The target is a coiled coil domain-containing protein from Anaerolineae, or possibly one domain of it.

Target sequence: MLNLNKQTIEAYQQKMRAQIKEMKAGMQMLEARAENTGADMRIQYQKNMNDWKSRIEEIEAKLNKLSGSSEDAWNDIRSGIDNTMNELQTSIQKAIDQLKN

Starting nanobody: QVQLVESGGGLVQTGDSLRLSCAASGRTFSDYAMGWFRQAPGKERELVAAISASGVFTYYADFAKGRFTISRDNAKNMLYLRMSSLKPEDTAVYYCAALRKFFGEGSEEFAVYWGQGTQVTVSS

Co-folded model of the target and the binder:
């Protein structure tokens, strides 16, 4: 039962911000591990980090737009956030898994 | 203090599925990463799977990959482990644990609260 109201928007924002915080923590761990890799791998991780940071900024901007959104705009913005979050989660998780070797 | 209570264990047959639940009380569940551990008779307790506090990252021991799924519902303070394609070697007491951090060495070393355990027995 998804009704557009202030409480629903705030709960979603809080959930997404908590996920962003964990993604940033995973990125910090990867950055620290990259110092122990070869130059080519460090360059690749830095490119990934820059892309991930840019996408997080996009999500944060979209989260701020949710307040005051119409029901149609809310659903579109939320769907875009969810899609980008899923892509980020997958990409960062894959990088974390590769470092366990 | 945080109390953790596992449920959902039991006797099943090879190939069956089973879902374990862990209910948390007393503290904010969403502040902790969580893990499932298991201990078979005569063996050391071992990590099965772990999940970050918000649920975005997971880890699985090699024996669990492709068969087990860890998940959590922070609104209900619940942790789950869905186990499929169960084998006799999965027979163990399963414990949930609250972890101080997800990205770290020795997941058991970082456990701060433990449940009492629930028995899973898989017969041939």
């Amino acid at each position: 039962m998804l009704n557009l109201n202030k409480q629903t928007i705030e709960a979603y924002q809080q959930k997404m911000r908590a996920q962003i915080k964990e993604m940033k923590a995973g990125m910090q761990m990867l950055e620290a591990r990259a110092e122990n890799t070869g130059a080519d791998m460090r360059i690749q991780y830095q490119k990934n980090m820059n892309d991930w940071k840019s996408r997080i900024e996009e999500i944060e901007a979209k989260l701020n737009k949710l307040s005051g959104s119409s029901e149609d705009a809310w659903n579109d913005i939320r769907s875009g956030i969810d899609n980008t979050m899923n892509e980020l989660q997958t990409s960062i998780q894959k990088a974390i898994d590769q470092l366990k070797n | 203090q945080v109390q953790l209570v596992e449920s959902g264990g039991g006797l099943v047959q090879t190939g069956d599925s089973l879902r374990l639940s862990c209910a948390a009380s007393g503290r904010t569940f969403s502040d902790y990463a969580m893990g499932w551990f298991r201990q078979a008779p005569g063996k050391e307790r071992e990590l099965v799977a772990a999940i970050s506090a918000s649920g975005v990252f997971t880890y699985y021991a090699d024996f669990a990959k492709g068969r087990f799924t860890i998940s959590r519902d922070n609104a209900k303070n619940m942790l789950y482990l869905r186990m499929s394609s169960l084998k006799p070697e999965d027979t163990a007491v399963y414990y949930c644990a609250a972890l101080r951090k997800f990205f770290g060495e020795g997941s058991e070393e970082f456990a701060v609260y433990w449940g009492q355990g629930t028995q899973v027995t898989v017969s041939s």

The site is helical, spanning target residues A18 to R33 and M85 to D97, and the binder meets it with CDR2 and CDR3. Numbering is sequential along each chain, not by antibody convention. Every structure and outcome here is computed, with no experimental confirmation. Each design is built on the best so far, the incumbent, and compared with it.

## Design 1: position 54

We change S to T at position 54 in CDR2, where serine lies against target Q19 and E22 and hydrogen-bonds to E22 through side chain and backbone. The variant is predicted to bind better and becomes the incumbent. Threonine keeps those bonds and also reaches target A18, so its methyl probably adds packing without sacrificing the hydroxyl.

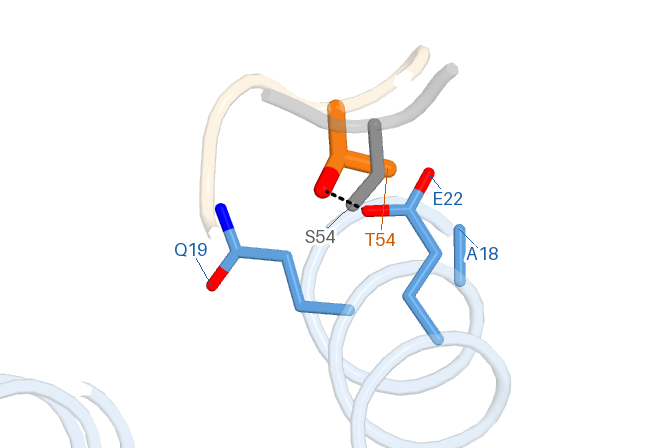
S to T at position 54 beside target A18, Q19 and E22, with the old side chain gray, the new orange and target residues blue. In every panel, a dashed line is a polar contact in that particular model; the text follows the consensus of the predictions, so the two can differ.

## Design 2: positions 53 and 58

Next come A to M at position 53 and T to I at position 58, whose backbones bond to target E22 and Q93 respectively. Predicted binding goes down, and both are dropped. The bonds survive and methionine rests on E22, but binder V56, F57 and F103 lose packing on target Q89, Q93 and I96. Neither change can be blamed individually.

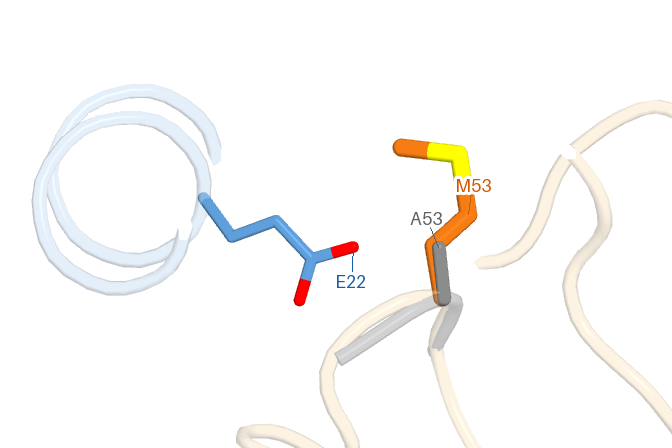
A to M at position 53, with target E22.

## Design 3: position 105

E to D at position 105 shortens a CDR3 residue that forms a salt bridge with target R33. The binder appears in the model to bind just as tightly, so the incumbent stays. Aspartate makes no steady contact, suggesting that the bridge contributes little.

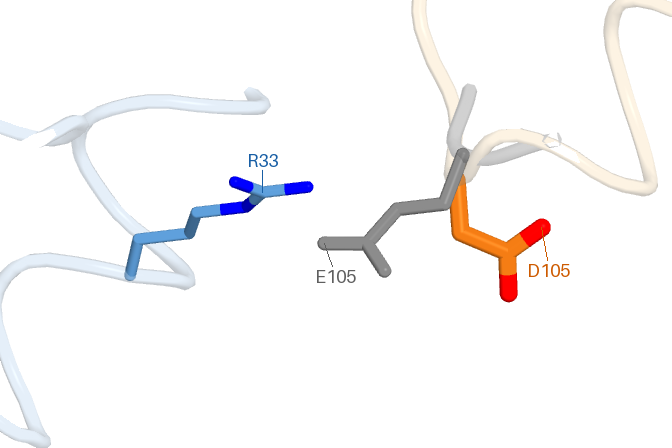
E to D at position 105, with target R33.

## Design 4: position 54

T to N at position 54 replaces the threonine that touches target A18 and Q19 and bonds to E22. The predicted result is a large loss of binding, and threonine stays. The variant cannot be placed reliably on the target, so there are no contacts to interpret.

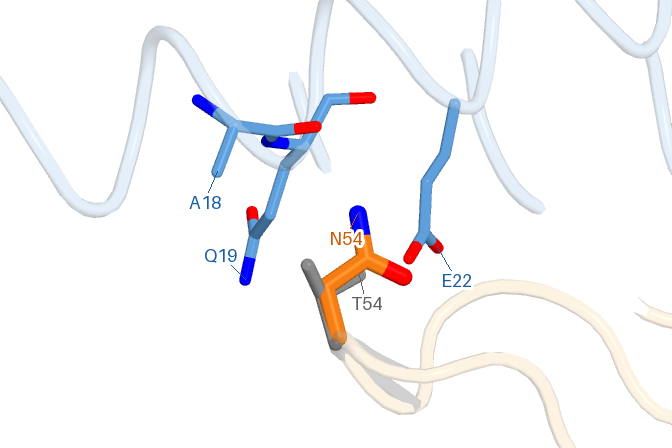
T to N at position 54, overlaid on the earlier pose, with target A18, Q19 and E22.

## Design 5: position 103

F to L at position 103 removes a ring lying across target A25, G26, M29 and I96. The computed direction for binding is downward, so we keep phenylalanine. Leucine reaches only A25 and is probably too small to span the two helical segments.

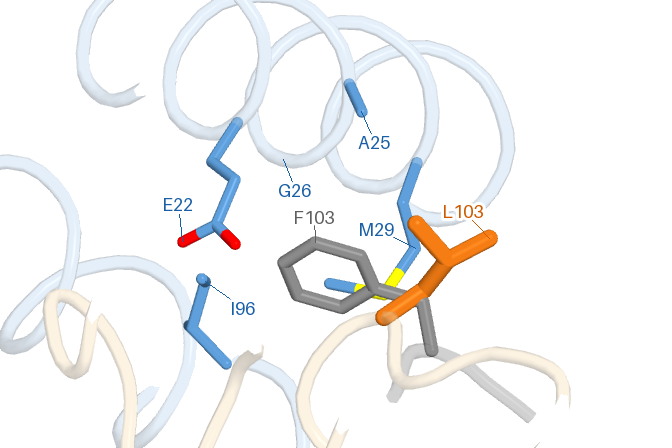
F to L at position 103, with target E22, A25, G26, M29 and I96.

## Design 6: position 104

G to P at position 104 alters a CDR3 residue with no steady target contact. This is expected to leave the binder better able to bind, and it is carried forward. Proline only grazes target R33, so the benefit may come from stiffening the loop beside binder F103.

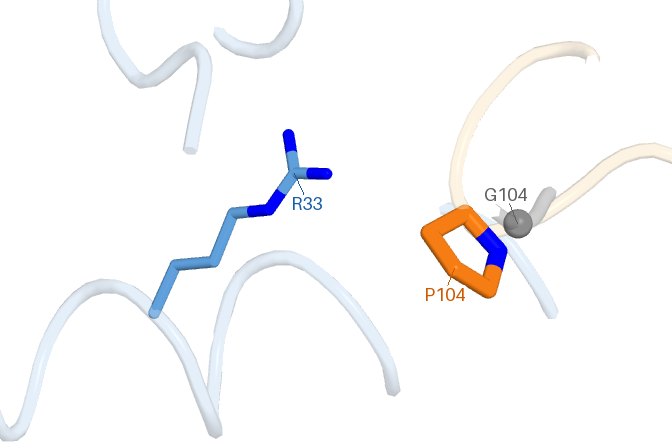
G to P at position 104, with target R33.

## Design 7: positions 54 and 57

We pair T to L at position 54 with F to I at position 57. The threonine meets target A18, Q19 and E22, while the ring covers target E22, M23, I92, Q93 and I96. Predicted binding stays put, and neither is kept. Leucine loses the side-chain bond and isoleucine touches only M23 and I96, but new hydrogen bonds from binder V56 to E22 and binder T58 to Q93 may compensate.

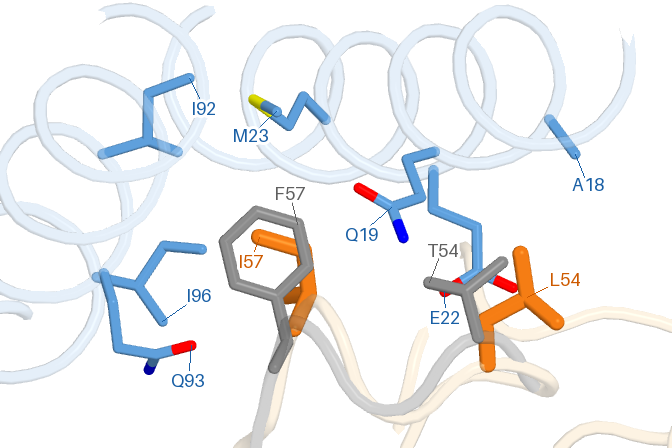
T to L at position 54 and F to I at position 57, with target A18, Q19, E22, M23, I92, Q93 and I96.

## Design 8: position 53

A to E at position 53 puts an acid on a residue whose backbone bonds to target E22. Modelled binding is about as tight as before, and alanine stays. The bond persists, while the new charge sits near E22 and binder D62 loses a salt bridge to target K100, at no evident net cost.

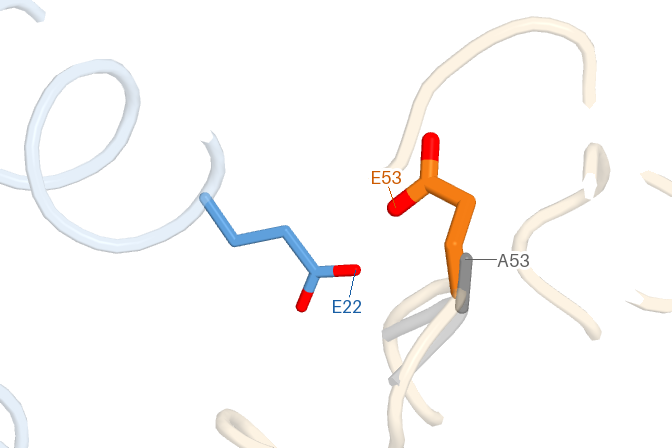
A to E at position 53, with target E22.

## Design 9: position 56

V to M at position 56 lengthens a residue that contacts target Q19 and E22 and bonds to target Q89 through its backbone. The prediction is an improvement in binding, giving a new incumbent. Methionine keeps the bond and packs against Q19, M23 and Q89. Its flexible, nonpolar chain probably fits better between the helices, although binder D62 loses its bridge to target K100.

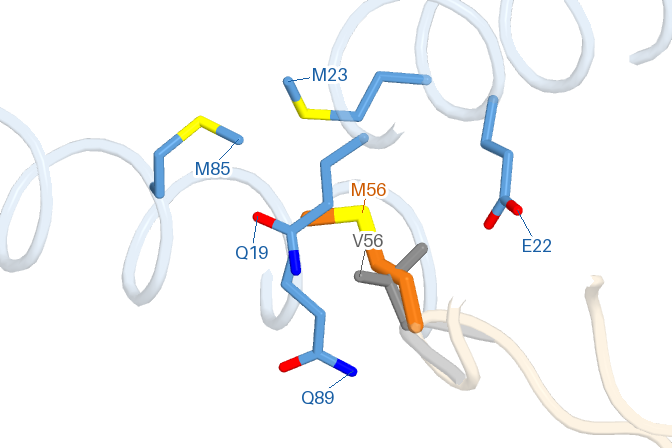
V to M at position 56, with target Q19, E22, M23, M85 and Q89.

## Design 10: position 53

With binder M56 in place, we revisit A to E at position 53, still backbone-bonded to target E22. Binding moves downward in the prediction, and the change is dropped. Glutamate again keeps the bond and sits near E22. Repulsion is plausible, but the contacts do not explain why it would matter only now.

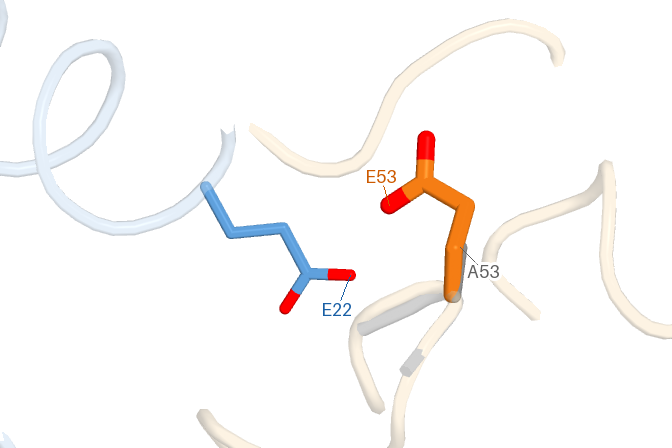
A to E at position 53, with target E22.

## Design 11: position 111

A to V at position 111 enlarges a CDR3 residue without steady target contact. The variant is predicted to be just as able to bind, and the incumbent stands. Valine makes no lasting contact either.

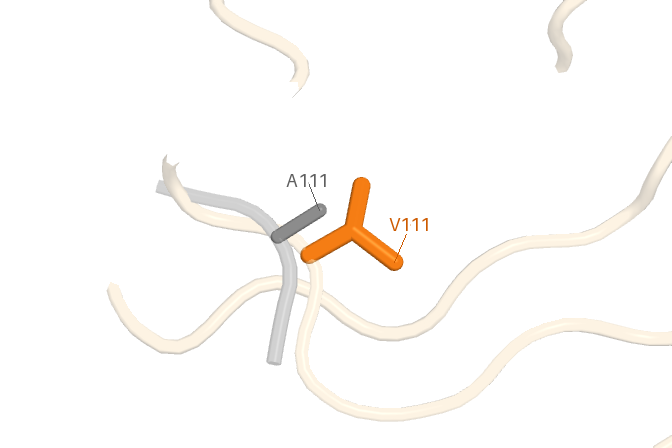
A to V at position 111, with no target residue close enough to draw.

## Design 12: position 52

S to I at position 52 removes a hydroxyl that bonds to target E22. Computed binding falls sharply, so serine stays. Isoleucine only brushes target E22, A25 and G26, the pose shifts, and binder A53 loses its bond to E22. A branched hydrocarbon cannot replace the hydroxyl and probably crowds the loop.

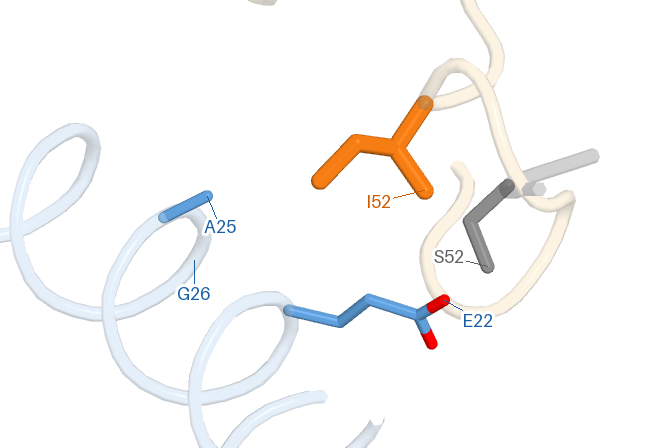
S to I at position 52, with target E22, A25 and G26.

## Design 13: position 57

F to W at position 57 enlarges the ring resting on target E22, M23, Q89, I92, Q93 and I96. The modelled binder holds less tightly, and we keep phenylalanine. Tryptophan retains those contacts, adds target G26 and bonds to the E22 backbone. The contacts do not explain the decline, though the larger ring may strain the fit.

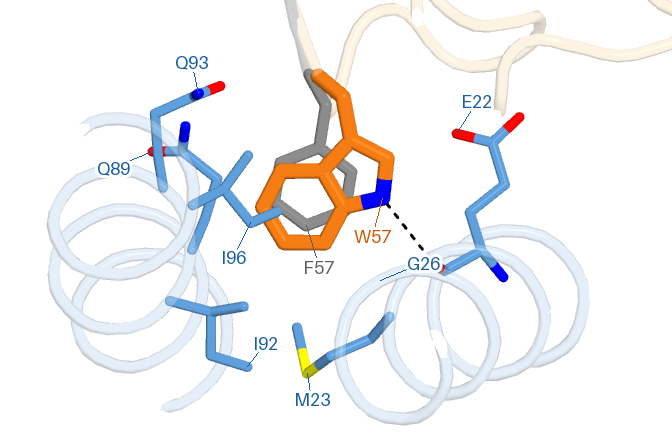
F to W at position 57, with target E22, M23, G26, Q89, I92, Q93 and I96.

## Design 14: position 52

S to N at position 52 swaps the hydroxyl bonded to target E22 for an amide. The expected result is a large loss of binding, and serine stays. Asparagine scarcely reaches E22, and binder A53 and T54 lose their bonds to it too. As with isoleucine, a larger side chain seems to disrupt the surrounding network.

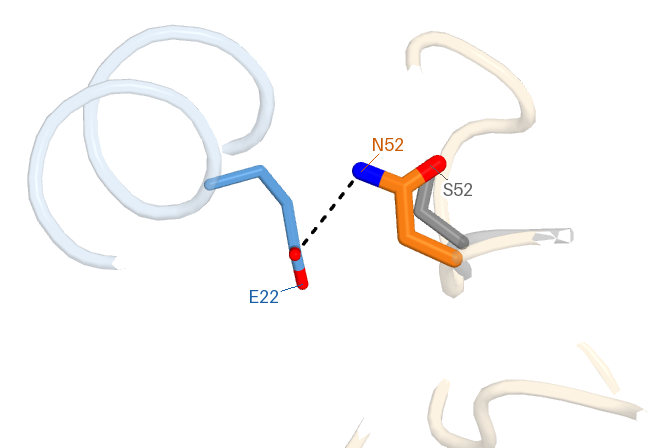
S to N at position 52, with target E22.

## Design 15: position 53

A to S at position 53 adds a hydroxyl beside the backbone bond to target E22. Predicted binding heads downward, so alanine remains. Serine keeps that bond and gains nothing, leaving the decline unexplained.

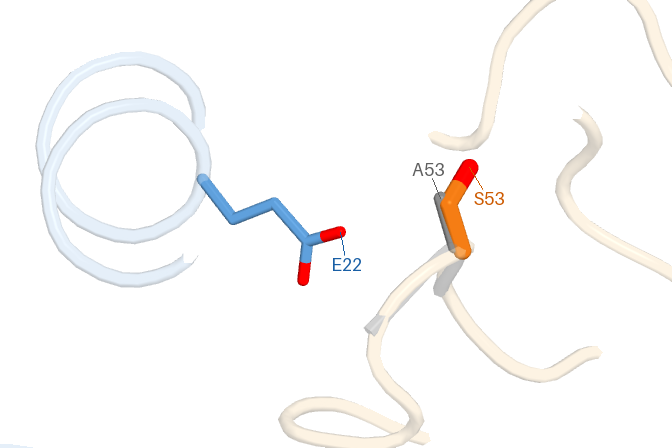
A to S at position 53, with target E22.

## Design 16: position 105

E to Y at position 105 replaces the salt-bridge partner of target R33. The variant is expected to bind about equally well and is not kept. Tyrosine lies against target M29 and I96 instead, and the position appears tolerant of quite different side chains.

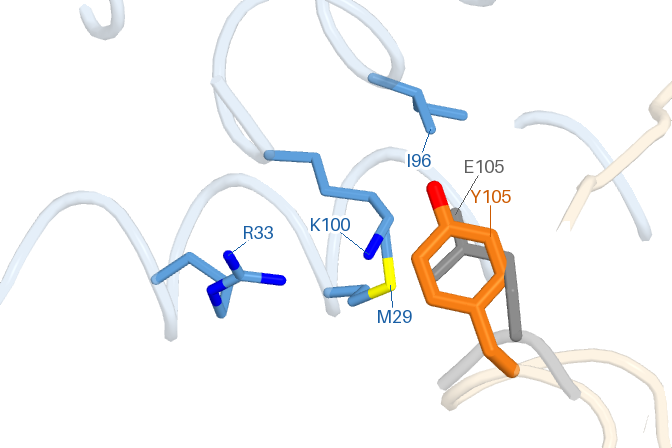
E to Y at position 105, with target M29, R33, I96 and K100.

## Design 17: positions 106 and 111

We combine G to L at position 106 with A to V at position 111, neither in steady target contact. Predicted binding goes up, and both are kept. Neither new residue settles on the target, but binder P104 now packs against target M29 and binder E105 loses its bridge to target R33, hinting at a reshaped loop. Valine alone was neutral, which points to leucine or the combination.

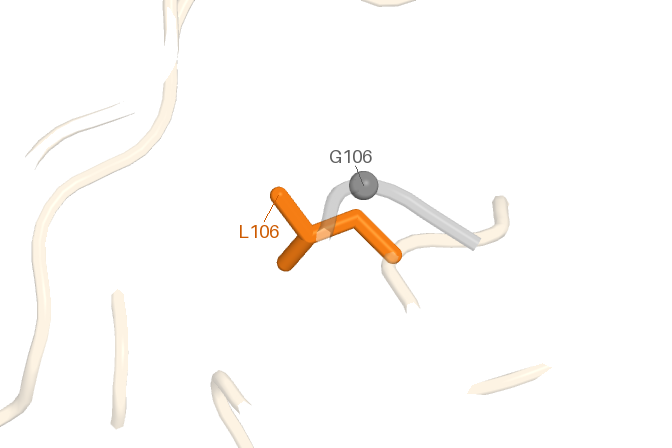
G to L at position 106, with no target residue close enough to draw.

## What the target wants

The best design carries T54, M56, P104, L106 and V111, and is predicted to bind far better than the start, with a confidently modelled interface.

Best sequence: QVQLVESGGGLVQTGDSLRLSCAASGRTFSDYAMGWFRQAPGKERELVAAISATGMFTYYADFAKGRFTISRDNAKNMLYLRMSSLKPEDTAVYYCAALRKFFPELSEEFVVYWGQGTQVTVSS

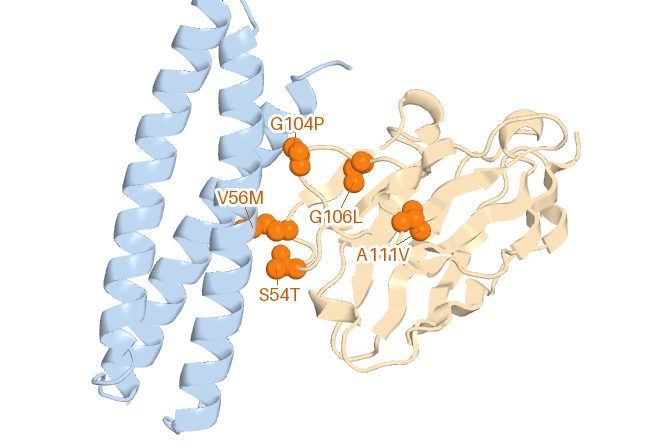
The final complex, with target pale blue, binder pale orange and side chains that differ from the start as orange spheres.

The predictions favor a compact CDR2 turn hydrogen-bonded to target E22, with serine at binder position 52, alanine at 53 and threonine at 54. Beside it they favor nonpolar side chains bridging the helices: methionine at 56 against target M23 and Q89, phenylalanine at 57 over target M23, I92 and I96, and phenylalanine at 103 across target A25, G26, M29 and I96. The backbones of binder 56 and 58 bond to target Q89 and Q93. In CDR3 they favor proline at 104 and leucine at 106 together with valine at 111, perhaps for loop shape, while the salt bridge from 105 looks dispensable.

They argue against larger residues at binder position 52, glutamate or serine at 53, asparagine at 54, tryptophan at 57 and leucine at 103.